# Antibody substitutions against a bacterial thioredoxin-like protein

This site asks a binder to pair with a charged helical patch while also satisfying exposed backbone and small polar side chains along neighboring strands and loops. The target is a bacterial thioredoxin-like fold domain-containing protein, and the binder is an antibody Fv. All structures and binding outcomes here are computed, with no experiment behind them.

Target sequence: MQIKVIGTGCDKCDKLYGNTQEALTELGIEAQLEKVEDLLEIVKLGVMTSPSLMIDGKLVVSGQVVSKDKIKKLLRP

Starting Fv: VH: EVQLVESGGGLVKPGGSLKLSCTASGFTISNYETSWVRQTPEKRLEWVAFIEVYNDNAYYPDTVKGRFTISRDNAENTLYLQMSSLKSEDTAIYYCARNKEGDMDYWGLGTTLTVSS VL: DIQMTQSPSSLSASLGGRVTITCKASQDVDKLLAWYQHKPGKGPRLLIHYADKLQPGIPSRFSGSGSGRDYSFSISNLEPEDVATYYCLQTRDDYSFGAGTKLELK

Modelled complex:
């Protein structure tokens, strides 16, 4: 499982990253969690709103911080 | 200049339906998350809908879930709120807003819905 | 279901003065809190986001602070155009507004 938190290094991006890490820890899920901050890489992903969350290539959150509990639901569809 | 103009408000009887429109100018609606927020007669602000830009996921509070639908027409640069099964407590001024990083940074002037017998 | 308790419900203050408005969240909102100004016949205006960050174009006499559950908003050097209702908004888990604070001039 590959998970990307996408955004230009803003405080809200850090919050989404932390919430995602906590959700993974609480569910006992092993995943590759990455913060994508480089503008060129963000443009290649086609996601210009920040912060955003991508799970295995699928954009599941766009342009907002969501809680750990909502991320846990997104990880167990 | 960023502008949002709501329209379509009016007087509707309980159980009725109405579709609100919000036309954007000065930005492309397909590049931003957008929201609807209402102001009740008691001057409370209540969020009623949010739509993501890349996946069209929509979010609603329980008070309107199943009765309200947010949507958009990118060709017309327009956001919609379809409302059904209207109740007297849905009486409010309805605003559309552009979201940036989760915050609503530009709002329209509002359109008024009155739900009354 | 994060509830925001905003205080006071109304204020009266003199030109050039300073006022402070507070919002207390029922849960930690982790600085995901904004302040809005609302005047009759207009849409709300975003003043402050992320608890303490001033929006571009907003005068520096507006300020915000806080963390956890406890947040404050202040206006210094009050001007006639500051007559409005002010709202906090949490954005940590869905969106919920405080009940508002109506500011009037003496």
């Amino acid at each position: 499982m590959q998970i990307k938190v996408i955004g230009t290094g803003c405080d809200k991006c850090d919050k989404l990253y932390g919430n995602t890490q906590e959700a993974l820890t609480e569910l006992g899920i092993e995943a590759q969690l990455e913060k994508v901050e480089d503008l060129l890489e963000i443009v290649k992903l086609g996601v210009m709103t920040s912060p955003s969350l991508m799970i295995d290539g699928k954009l599941v959150v766009s342009g907002q911080v969501v809680s750990k509990d909502k991320i846990k639901k997104l990880l167990r569809p | 200049e960023v502008q949002l103009v709501e329209s379509g408000g009016g007087l509707v009887k309980p159980g009725g339906s109405l579709k609100l429109s919000c036309t954007a100018s000065g930005f492309t609606i397909s590049n931003y998350e957008t929201s609807w927020v209402r102001q009740t007669p008691e001057k409370r602000l209540e969020w009623v809908a949010f739509i993501e830009v890349y996946n069209d996921n929509a979010y609603y509070p329980d008070t309107v879930k199943g009765r309200f639908t947010i949507s958009r027409d990118n060709a017309e640069n327009t956001l919609y709120l379809q409302m059904s099964s209207l109740k007297s407590e849905d009486t409010a001024i309805y605003y559309c807003a552009r979201n940036k990083e989760g915050d609503m940074d530009y709002w329209g002037l509002g359109t008024t819905l009155t739900v009354s017998s | 279901d994060i509830q925001m308790t905003q205080s006071p419900s109304s204020l009266s203050a003199s030109l050039g003065g300073r006022v402070t408005i507070t919002c207390k969240a029922s849960q930690d909102v982790d600085k995901l809190l904004a302040w809005y100004q609302h005047k009759p016949g207009k849409g709300p205006r975003l003043l402050i986001h992320y608890a303490d960050k001033l929006q571009p174009g907003i005068p520096s006499r507006f300020s915000g602070s806080g963390s956890g559950r406890d947040y404050s908003f202040s206006i210094s050097n009050l001007e006639p155009e500051d007559v409005a209702t002010y709202y906090c908004l949490q954005t940590r888990d869905d969106y919920s507004f405080g009940a508002g604070t109506k500011l009037e001039l003496k």

H: and L: mark the antibody's heavy and light chains, each numbered sequentially; unprefixed residues belong to the target. Initially, H:Asp103, L:Asp30 and L:Lys53 form salt bridges with Lys12, Lys15 and Asp11, respectively, while CDR-H1 and CDR-H2 meet the surface around Thr49 and Ser62. Each variant builds on the best design so far, and its substitutions carry forward only if it improves on that design.

## H:Glu101 to Arg and L:Arg92 to Tyr

Grafting H:Glu101 to Arg and L:Arg92 to Tyr onto the starting design loosens its predicted grip. H:Glu101, in CDR-H3, hydrogen-bonds to Lys12 through its backbone, while L:Arg92 only grazes Val65 to Ser67. The variant cannot be placed reliably, but a positive charge beside Lys12 is a plausible liability.

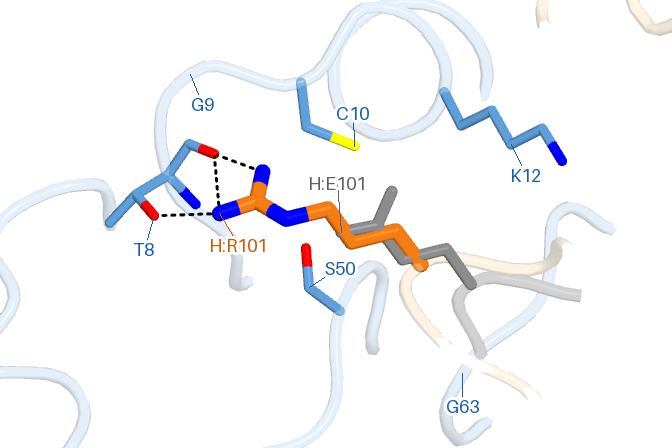
H:Glu101 to Arg near Cys10, Lys12 and Gly63, with the old side chain gray, the new one orange and target residues blue. In every panel, a dashed line is a polar contact in that particular model; the text goes by what most predictions agree on, which may be fewer bonds.

## H:Val53 to Ile and L:Asp94 to Asn

With H:Val53 to Ile and L:Asp94 to Asn, predicted binding falls sharply. The valine brushes Thr49 and Ser62, and the aspartate forms a salt bridge with Lys70. Added bulk or lost charge could be responsible; the new arrangement is too uncertain to tell.

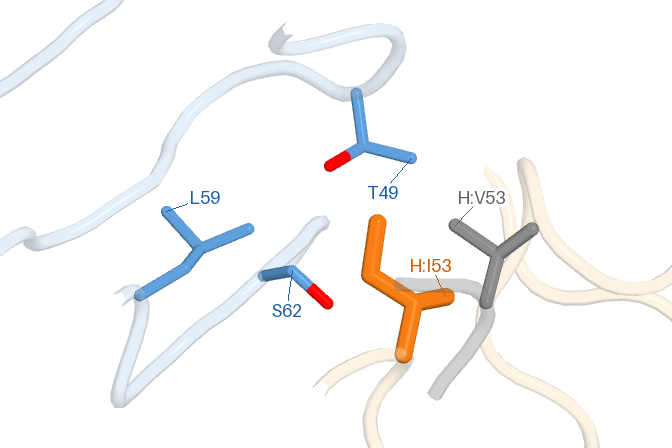
H:Val53 to Ile beside Thr49, Leu59 and Ser62.

## L:Arg92 to Glu and L:Tyr95 to Ile

As I read the prediction, L:Arg92 to Glu with L:Tyr95 to Ile is a loss for binding. The first reverses a charge at the interface's edge, and the second removes a CDR-L3 hydrogen bond to Gln64 that isoleucine's side chain cannot replace. No dependable complex emerges.

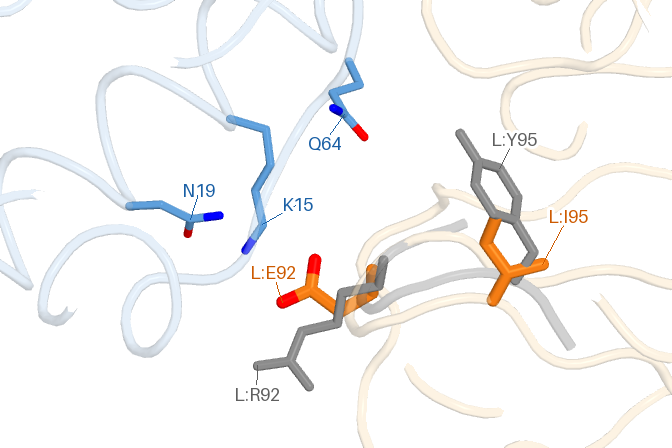
L:Arg92 to Glu and L:Tyr95 to Ile, with Lys15, Asn19 and Gln64.

## H:Gly102 to Arg and L:Asp30 to Ser

Introducing H:Gly102 to Arg and L:Asp30 to Ser greatly weakens the modelled grip. The glycine bonds backbone to backbone with Gly63, an approach that probably leaves little room for a side chain. Serine also gives up the CDR-L1 salt bridge to Lys15. The variant's position is unresolved.

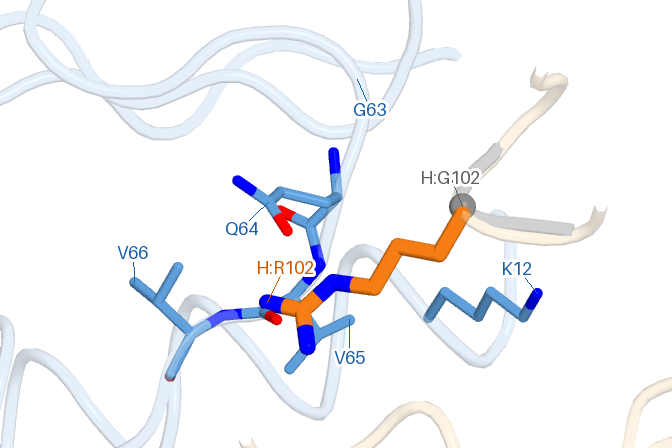
H:Gly102 to Arg, overlaid on the earlier pose, near Lys12 and Gly63 to Val66.

## H:Tyr54 to Ile and L:Thr91 to Arg

Computed binding drops steeply for H:Tyr54 to Ile with L:Thr91 to Arg. The CDR-H2 tyrosine rests against Val47, Thr49 and Leu59 and hydrogen-bonds to the Met48 backbone; isoleucine lacks its reach and hydroxyl. Arginine adds bulk where threonine just skims Val65. With no trustworthy structure, either remains suspect.

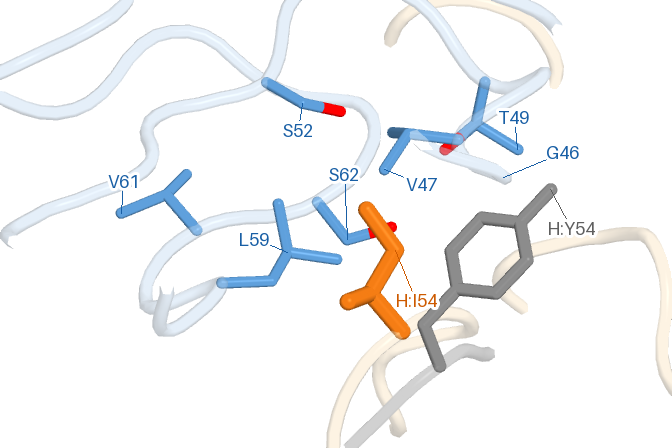
H:Tyr54 to Ile, overlaid on the earlier pose, near Val47, Thr49 and Leu59.

## H:Tyr54 to Lys and H:Tyr59 to Thr

I read H:Tyr54 to Lys with H:Tyr59 to Thr as a predicted gain, and both carry forward. Lysine keeps contact with Leu59, lies against Gly46 and hydrogen-bonds to its backbone. Like tyrosine, it may suit this spot by offering a nonpolar stretch ending in a donor. H:Thr59 trades faint contacts with Val60 and Gln64 for one with Lys70.

Elsewhere, H:Glu33 gains a hydrogen bond to the Gly63 backbone, and the H:Val53 backbone bonds to Ser62. H:Glu52 loses its packing against Ser62, L:Asp93 its salt bridge to Lys70, and L:Tyr95 its bond to Gln64. The interface seems to lean toward the heavy chain, though neither substitution can take sole credit.

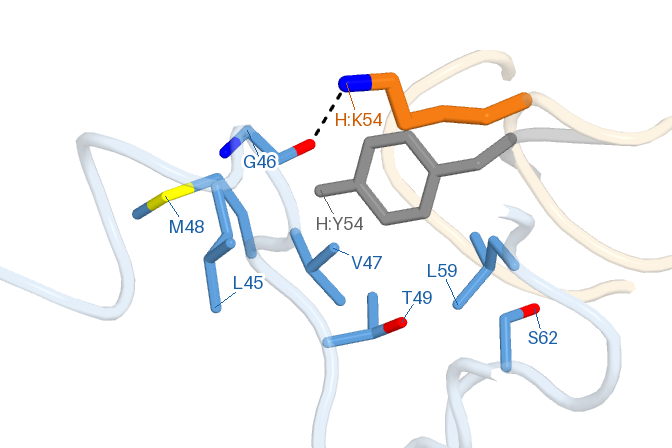
H:Tyr54 to Lys beside Leu45 to Thr49 and Leu59.

## H:Glu52 to Arg and H:Gly102 to Phe

Adding H:Glu52 to Arg and H:Gly102 to Phe to the best design so far badly loosens its predicted hold. The glutamate touches Val61 and hydrogen-bonds to Gln64 and the Ser62 backbone. Arginine turns an acceptor into a donor, and phenylalanine may crowd the approach to Gly63. No convincing placement results.

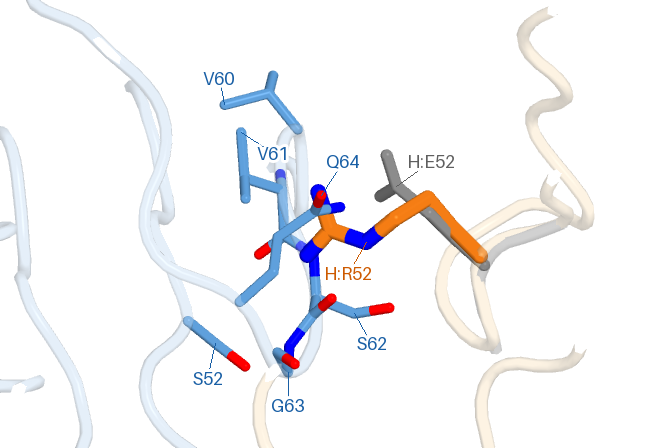
H:Glu52 to Arg, overlaid on the earlier pose, along Val60 to Gln64.

## L:Leu32 to Phe and L:Asp94 to Leu

For L:Leu32 to Phe with L:Asp94 to Leu, expected binding is much lower. L:Leu32, in CDR-L1, nestles against Lys12 and Val65, where a rigid ring may fit poorly. L:Asp94 has no lasting target contact by now, so a lost salt bridge is an unlikely explanation. The variant's geometry remains uncertain.

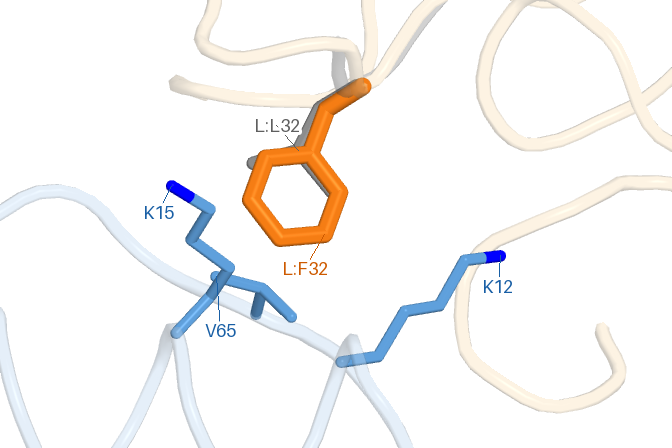
L:Leu32 to Phe, overlaid on the earlier pose, near Lys12, Lys15 and Val65.

## L:Leu32 to Tyr and L:Arg92 to Ser

L:Leu32 to Tyr with L:Arg92 to Ser looks to me like a large predicted loss. Tyrosine brings a ring and a hydroxyl to leucine's place against Lys12 and Val65, while serine shortens a residue that only skirts Val65 to Ser67. Poor fit of the ring is plausible, but no reliable structure confirms it.

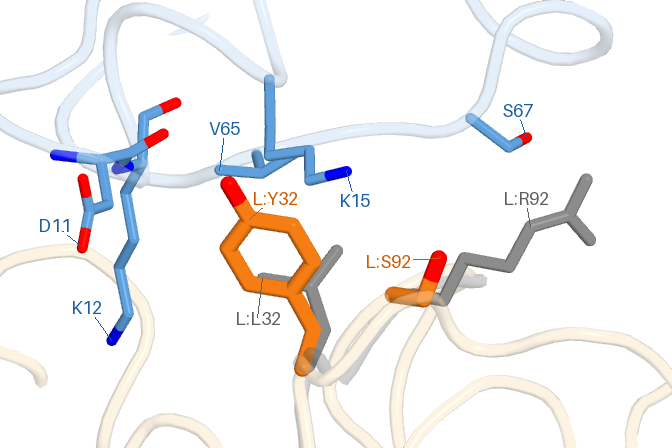
L:Leu32 to Tyr and L:Arg92 to Ser, overlaid on the earlier pose, with Lys12, Val65 and Ser67.

## H:Glu33 to Asp and H:Phe50 to Tyr

Grafting on H:Glu33 to Asp and H:Phe50 to Tyr severely weakens the computed grip, leaving the complex ill-defined. H:Glu33, in CDR-H1, hydrogen-bonds to Thr49, Ser62 and the Gly63 backbone; aspartate keeps the charge but may fall short. Tyrosine adds a hydroxyl to the ring lying against Gln64. Even conservative substitutions can be costly here.

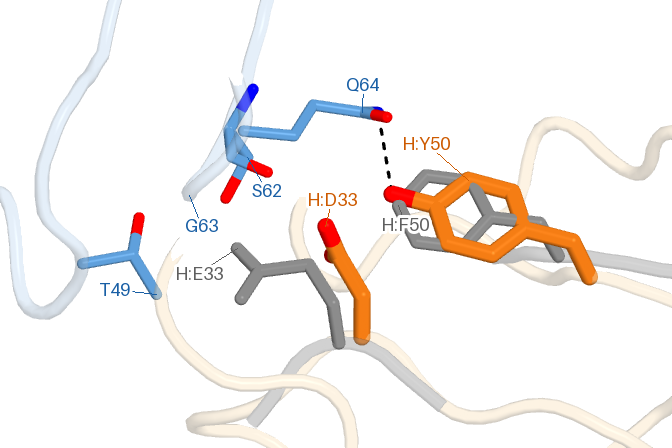
H:Glu33 to Asp and H:Phe50 to Tyr, with Thr49 and Ser62 to Gln64.

## H:Asn55 to Ser and L:Tyr95 to Asn

Predicted binding declines heavily with H:Asn55 to Ser and L:Tyr95 to Asn. H:Asn55 hydrogen-bonds to the backbone of Leu59, a strand residue that serine may not reach. L:Tyr95 now only brushes Gln64, though its ring could support the antibody itself. The variant finds no well-defined position.

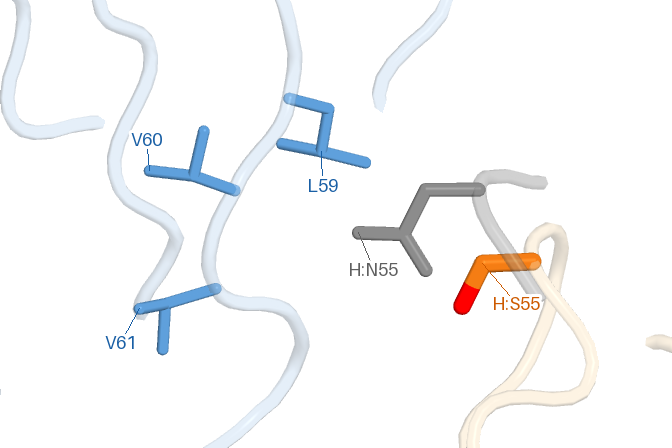
H:Asn55 to Ser beside Leu59, Val60 and Val61.

## H:Val53 to His and L:Leu32 to Tyr

My reading of H:Val53 to His with L:Leu32 to Tyr is a major loss of modelled binding. H:Val53 bonds to Ser62 through its backbone, which a larger side chain might displace, and tyrosine again replaces the leucine against Lys12 and Val65. The new contacts cannot be established.

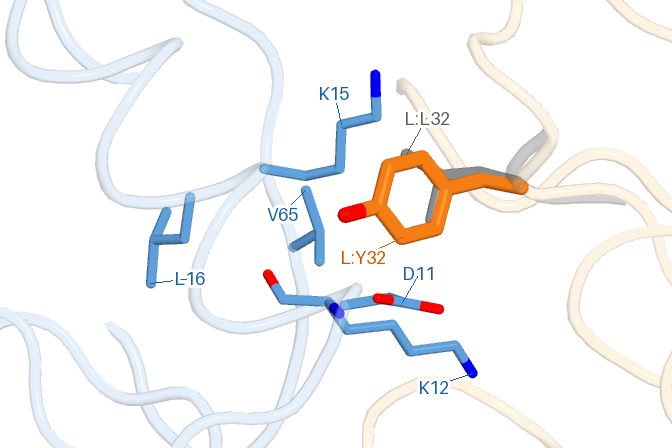
L:Leu32 to Tyr, overlaid on the earlier pose, near Lys12, Lys15 and Val65.

## H:Gly102 to Ser and L:Leu32 to Trp

Installing H:Gly102 to Ser and L:Leu32 to Trp leaves the predicted hold far weaker and the placement doubtful. Even serine may disturb the glycine's backbone bond to Gly63, while tryptophan is much bulkier than the leucine against Lys12 and Val65. Crowding at either spot would fit the earlier variants.

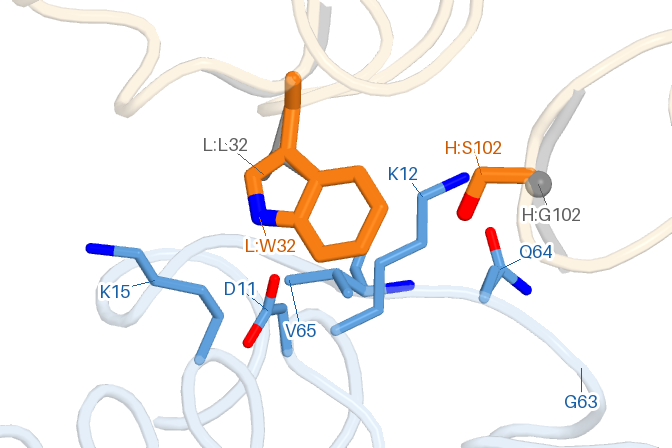
L:Leu32 to Trp and H:Gly102 to Ser, overlaid on the earlier pose, with Lys12, Gly63 and Val65.

## H:Lys54 to Asn and L:Leu32 to Phe

Expected binding decreases markedly for H:Lys54 to Asn with L:Leu32 to Phe. Asparagine can donate a hydrogen bond but may be too short to span Leu59 and Gly46 as lysine does. The complex is unresolved, and phenylalanine against Lys12 and Val65 could equally be the cause.

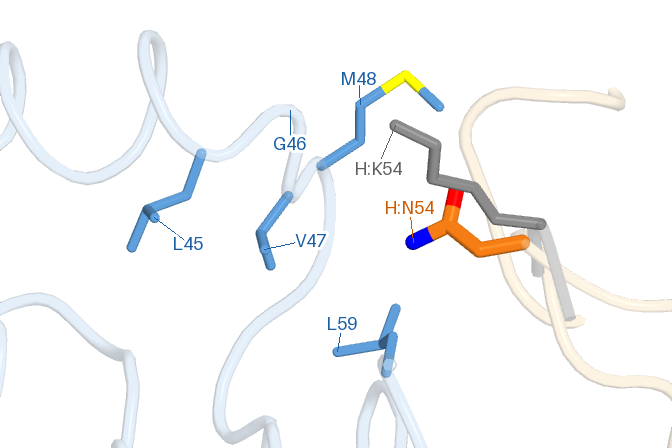
H:Lys54 to Asn beside Leu45 to Met48 and Leu59.

## H:Phe50 to Pro and L:Asp30 to Leu

I take H:Phe50 to Pro with L:Asp30 to Leu as a large predicted setback. Proline removes the ring against Gln64 and may distort the base of CDR-H2, while leucine cannot form aspartate's salt bridge with Lys15. No credible arrangement shows which matters more.

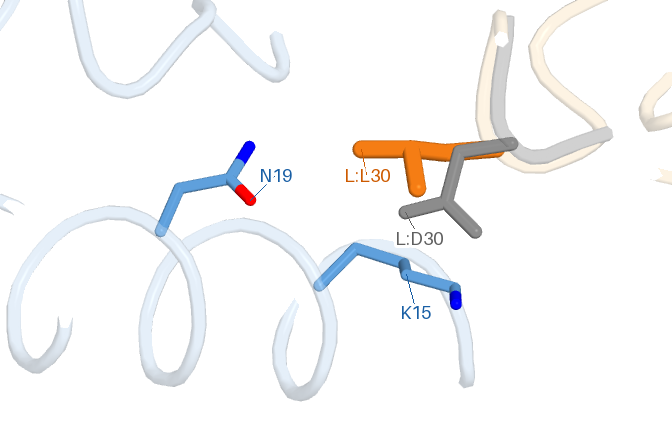
L:Asp30 to Leu, overlaid on the earlier pose, near Lys15 and Asn19.

## H:Glu101 to Gln and H:Asp105 to Glu

Grafting H:Glu101 to Gln and H:Asp105 to Glu onto the best design so far greatly tightens its predicted grip, and both are kept. Glutamine preserves the backbone hydrogen bond to Lys12 and now also lies against Lys12 and Pro51. A neutral amide may settle there more easily than a charged group, whether glutamate or the earlier arginine. Position H:105 has no persistent target contact before or after, but an indirect effect on CDR-H3 cannot be excluded.

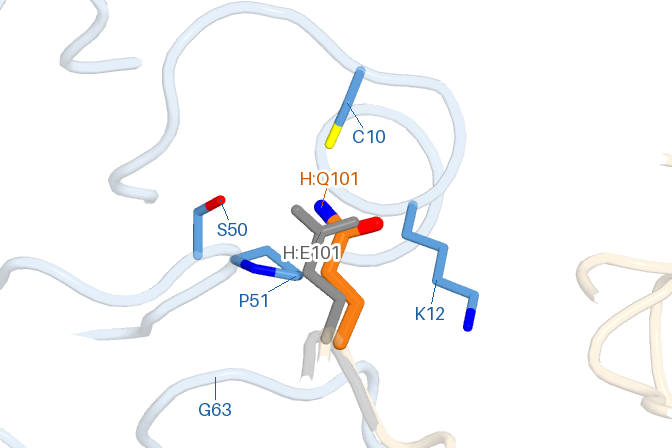
H:Glu101 to Gln beside Cys10, Lys12, Ser50, Pro51 and Gly63.

## L:Leu32 to Val and L:Tyr95 to Ile

Computed binding is far lower with L:Leu32 to Val and L:Tyr95 to Ile. Valine still meets Val65 but no longer reaches Lys12, and isoleucine loses tyrosine's light touch on Gln64. L:Asp93 gains a hydrogen bond to Ser67, yet packing disappears between H:Glu33 and Gly63, H:Glu52 and Val61, and H:Gln101 and Lys12. These light-chain substitutions appear to unsettle the heavy chain too.

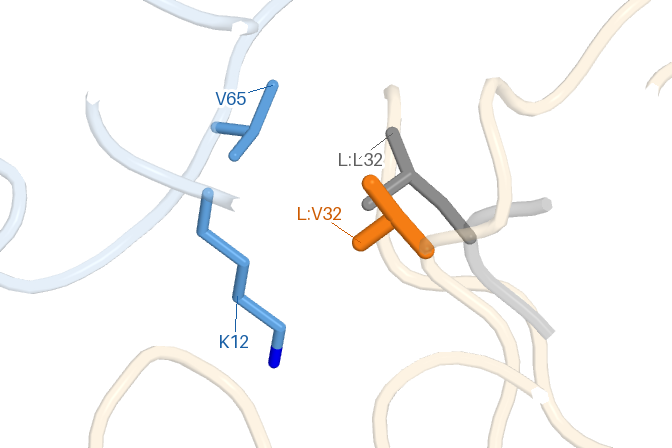
L:Leu32 to Val beside Lys12 and Val65.

## What this target wants

The best design overall combines H:Tyr54 to Lys, H:Tyr59 to Thr, H:Glu101 to Gln and H:Asp105 to Glu. It is predicted to bind far better than the start, through a confidently modelled interface.

Final Fv: VH: EVQLVESGGGLVKPGGSLKLSCTASGFTISNYETSWVRQTPEKRLEWVAFIEVKNDNATYPDTVKGRFTISRDNAENTLYLQMSSLKSEDTAIYYCARNKQGDMEYWGLGTTLTVSS VL: DIQMTQSPSSLSASLGGRVTITCKASQDVDKLLAWYQHKPGKGPRLLIHYADKLQPGIPSRFSGSGSGRDYSFSISNLEPEDVATYYCLQTRDDYSFGAGTKLELK

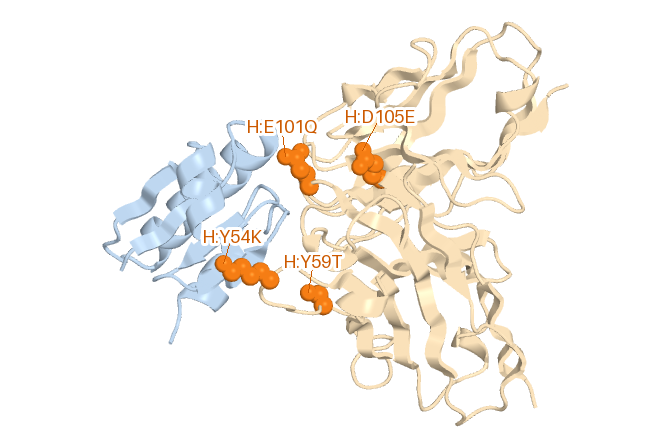
The final complex, with the target pale blue, the binder pale orange and the substituted side chains as orange spheres.

The predictions favor polar groups that reach the target's backbone. H:Glu33 and H:Glu52 serve the stretch from Ser62 to Gln64, supported by the H:Val53 backbone and the H:Phe50 ring. H:Asn55 and H:Asn57 bond to the backbones of Leu59 and Val60. Position H:54 appears to suit a long donor: its lysine rests against Leu59 and, in the final complex, bonds to the Leu45 backbone.

Around Lys12, they favor neutral glutamine at H:101, glycine at H:102 against Gly63, and leucine at L:32, reaching both Lys12 and Val65. L:Tyr50 covers Asp11 and Lys12, while H:Asp103, L:Asp30 and L:Lys53 supply complementary charges for Lys12, Lys15 and Asp11. The CDR-L3 salt bridges to Lys70 are absent from the final design.

The predictions discourage any side chain at H:102, rings or a shorter branch at L:32, shortening H:33, H:54 or H:55, arginine at H:52 or H:101, and removing the charge at L:30. Every substitution was tested in a pair, so these preferences remain inferences.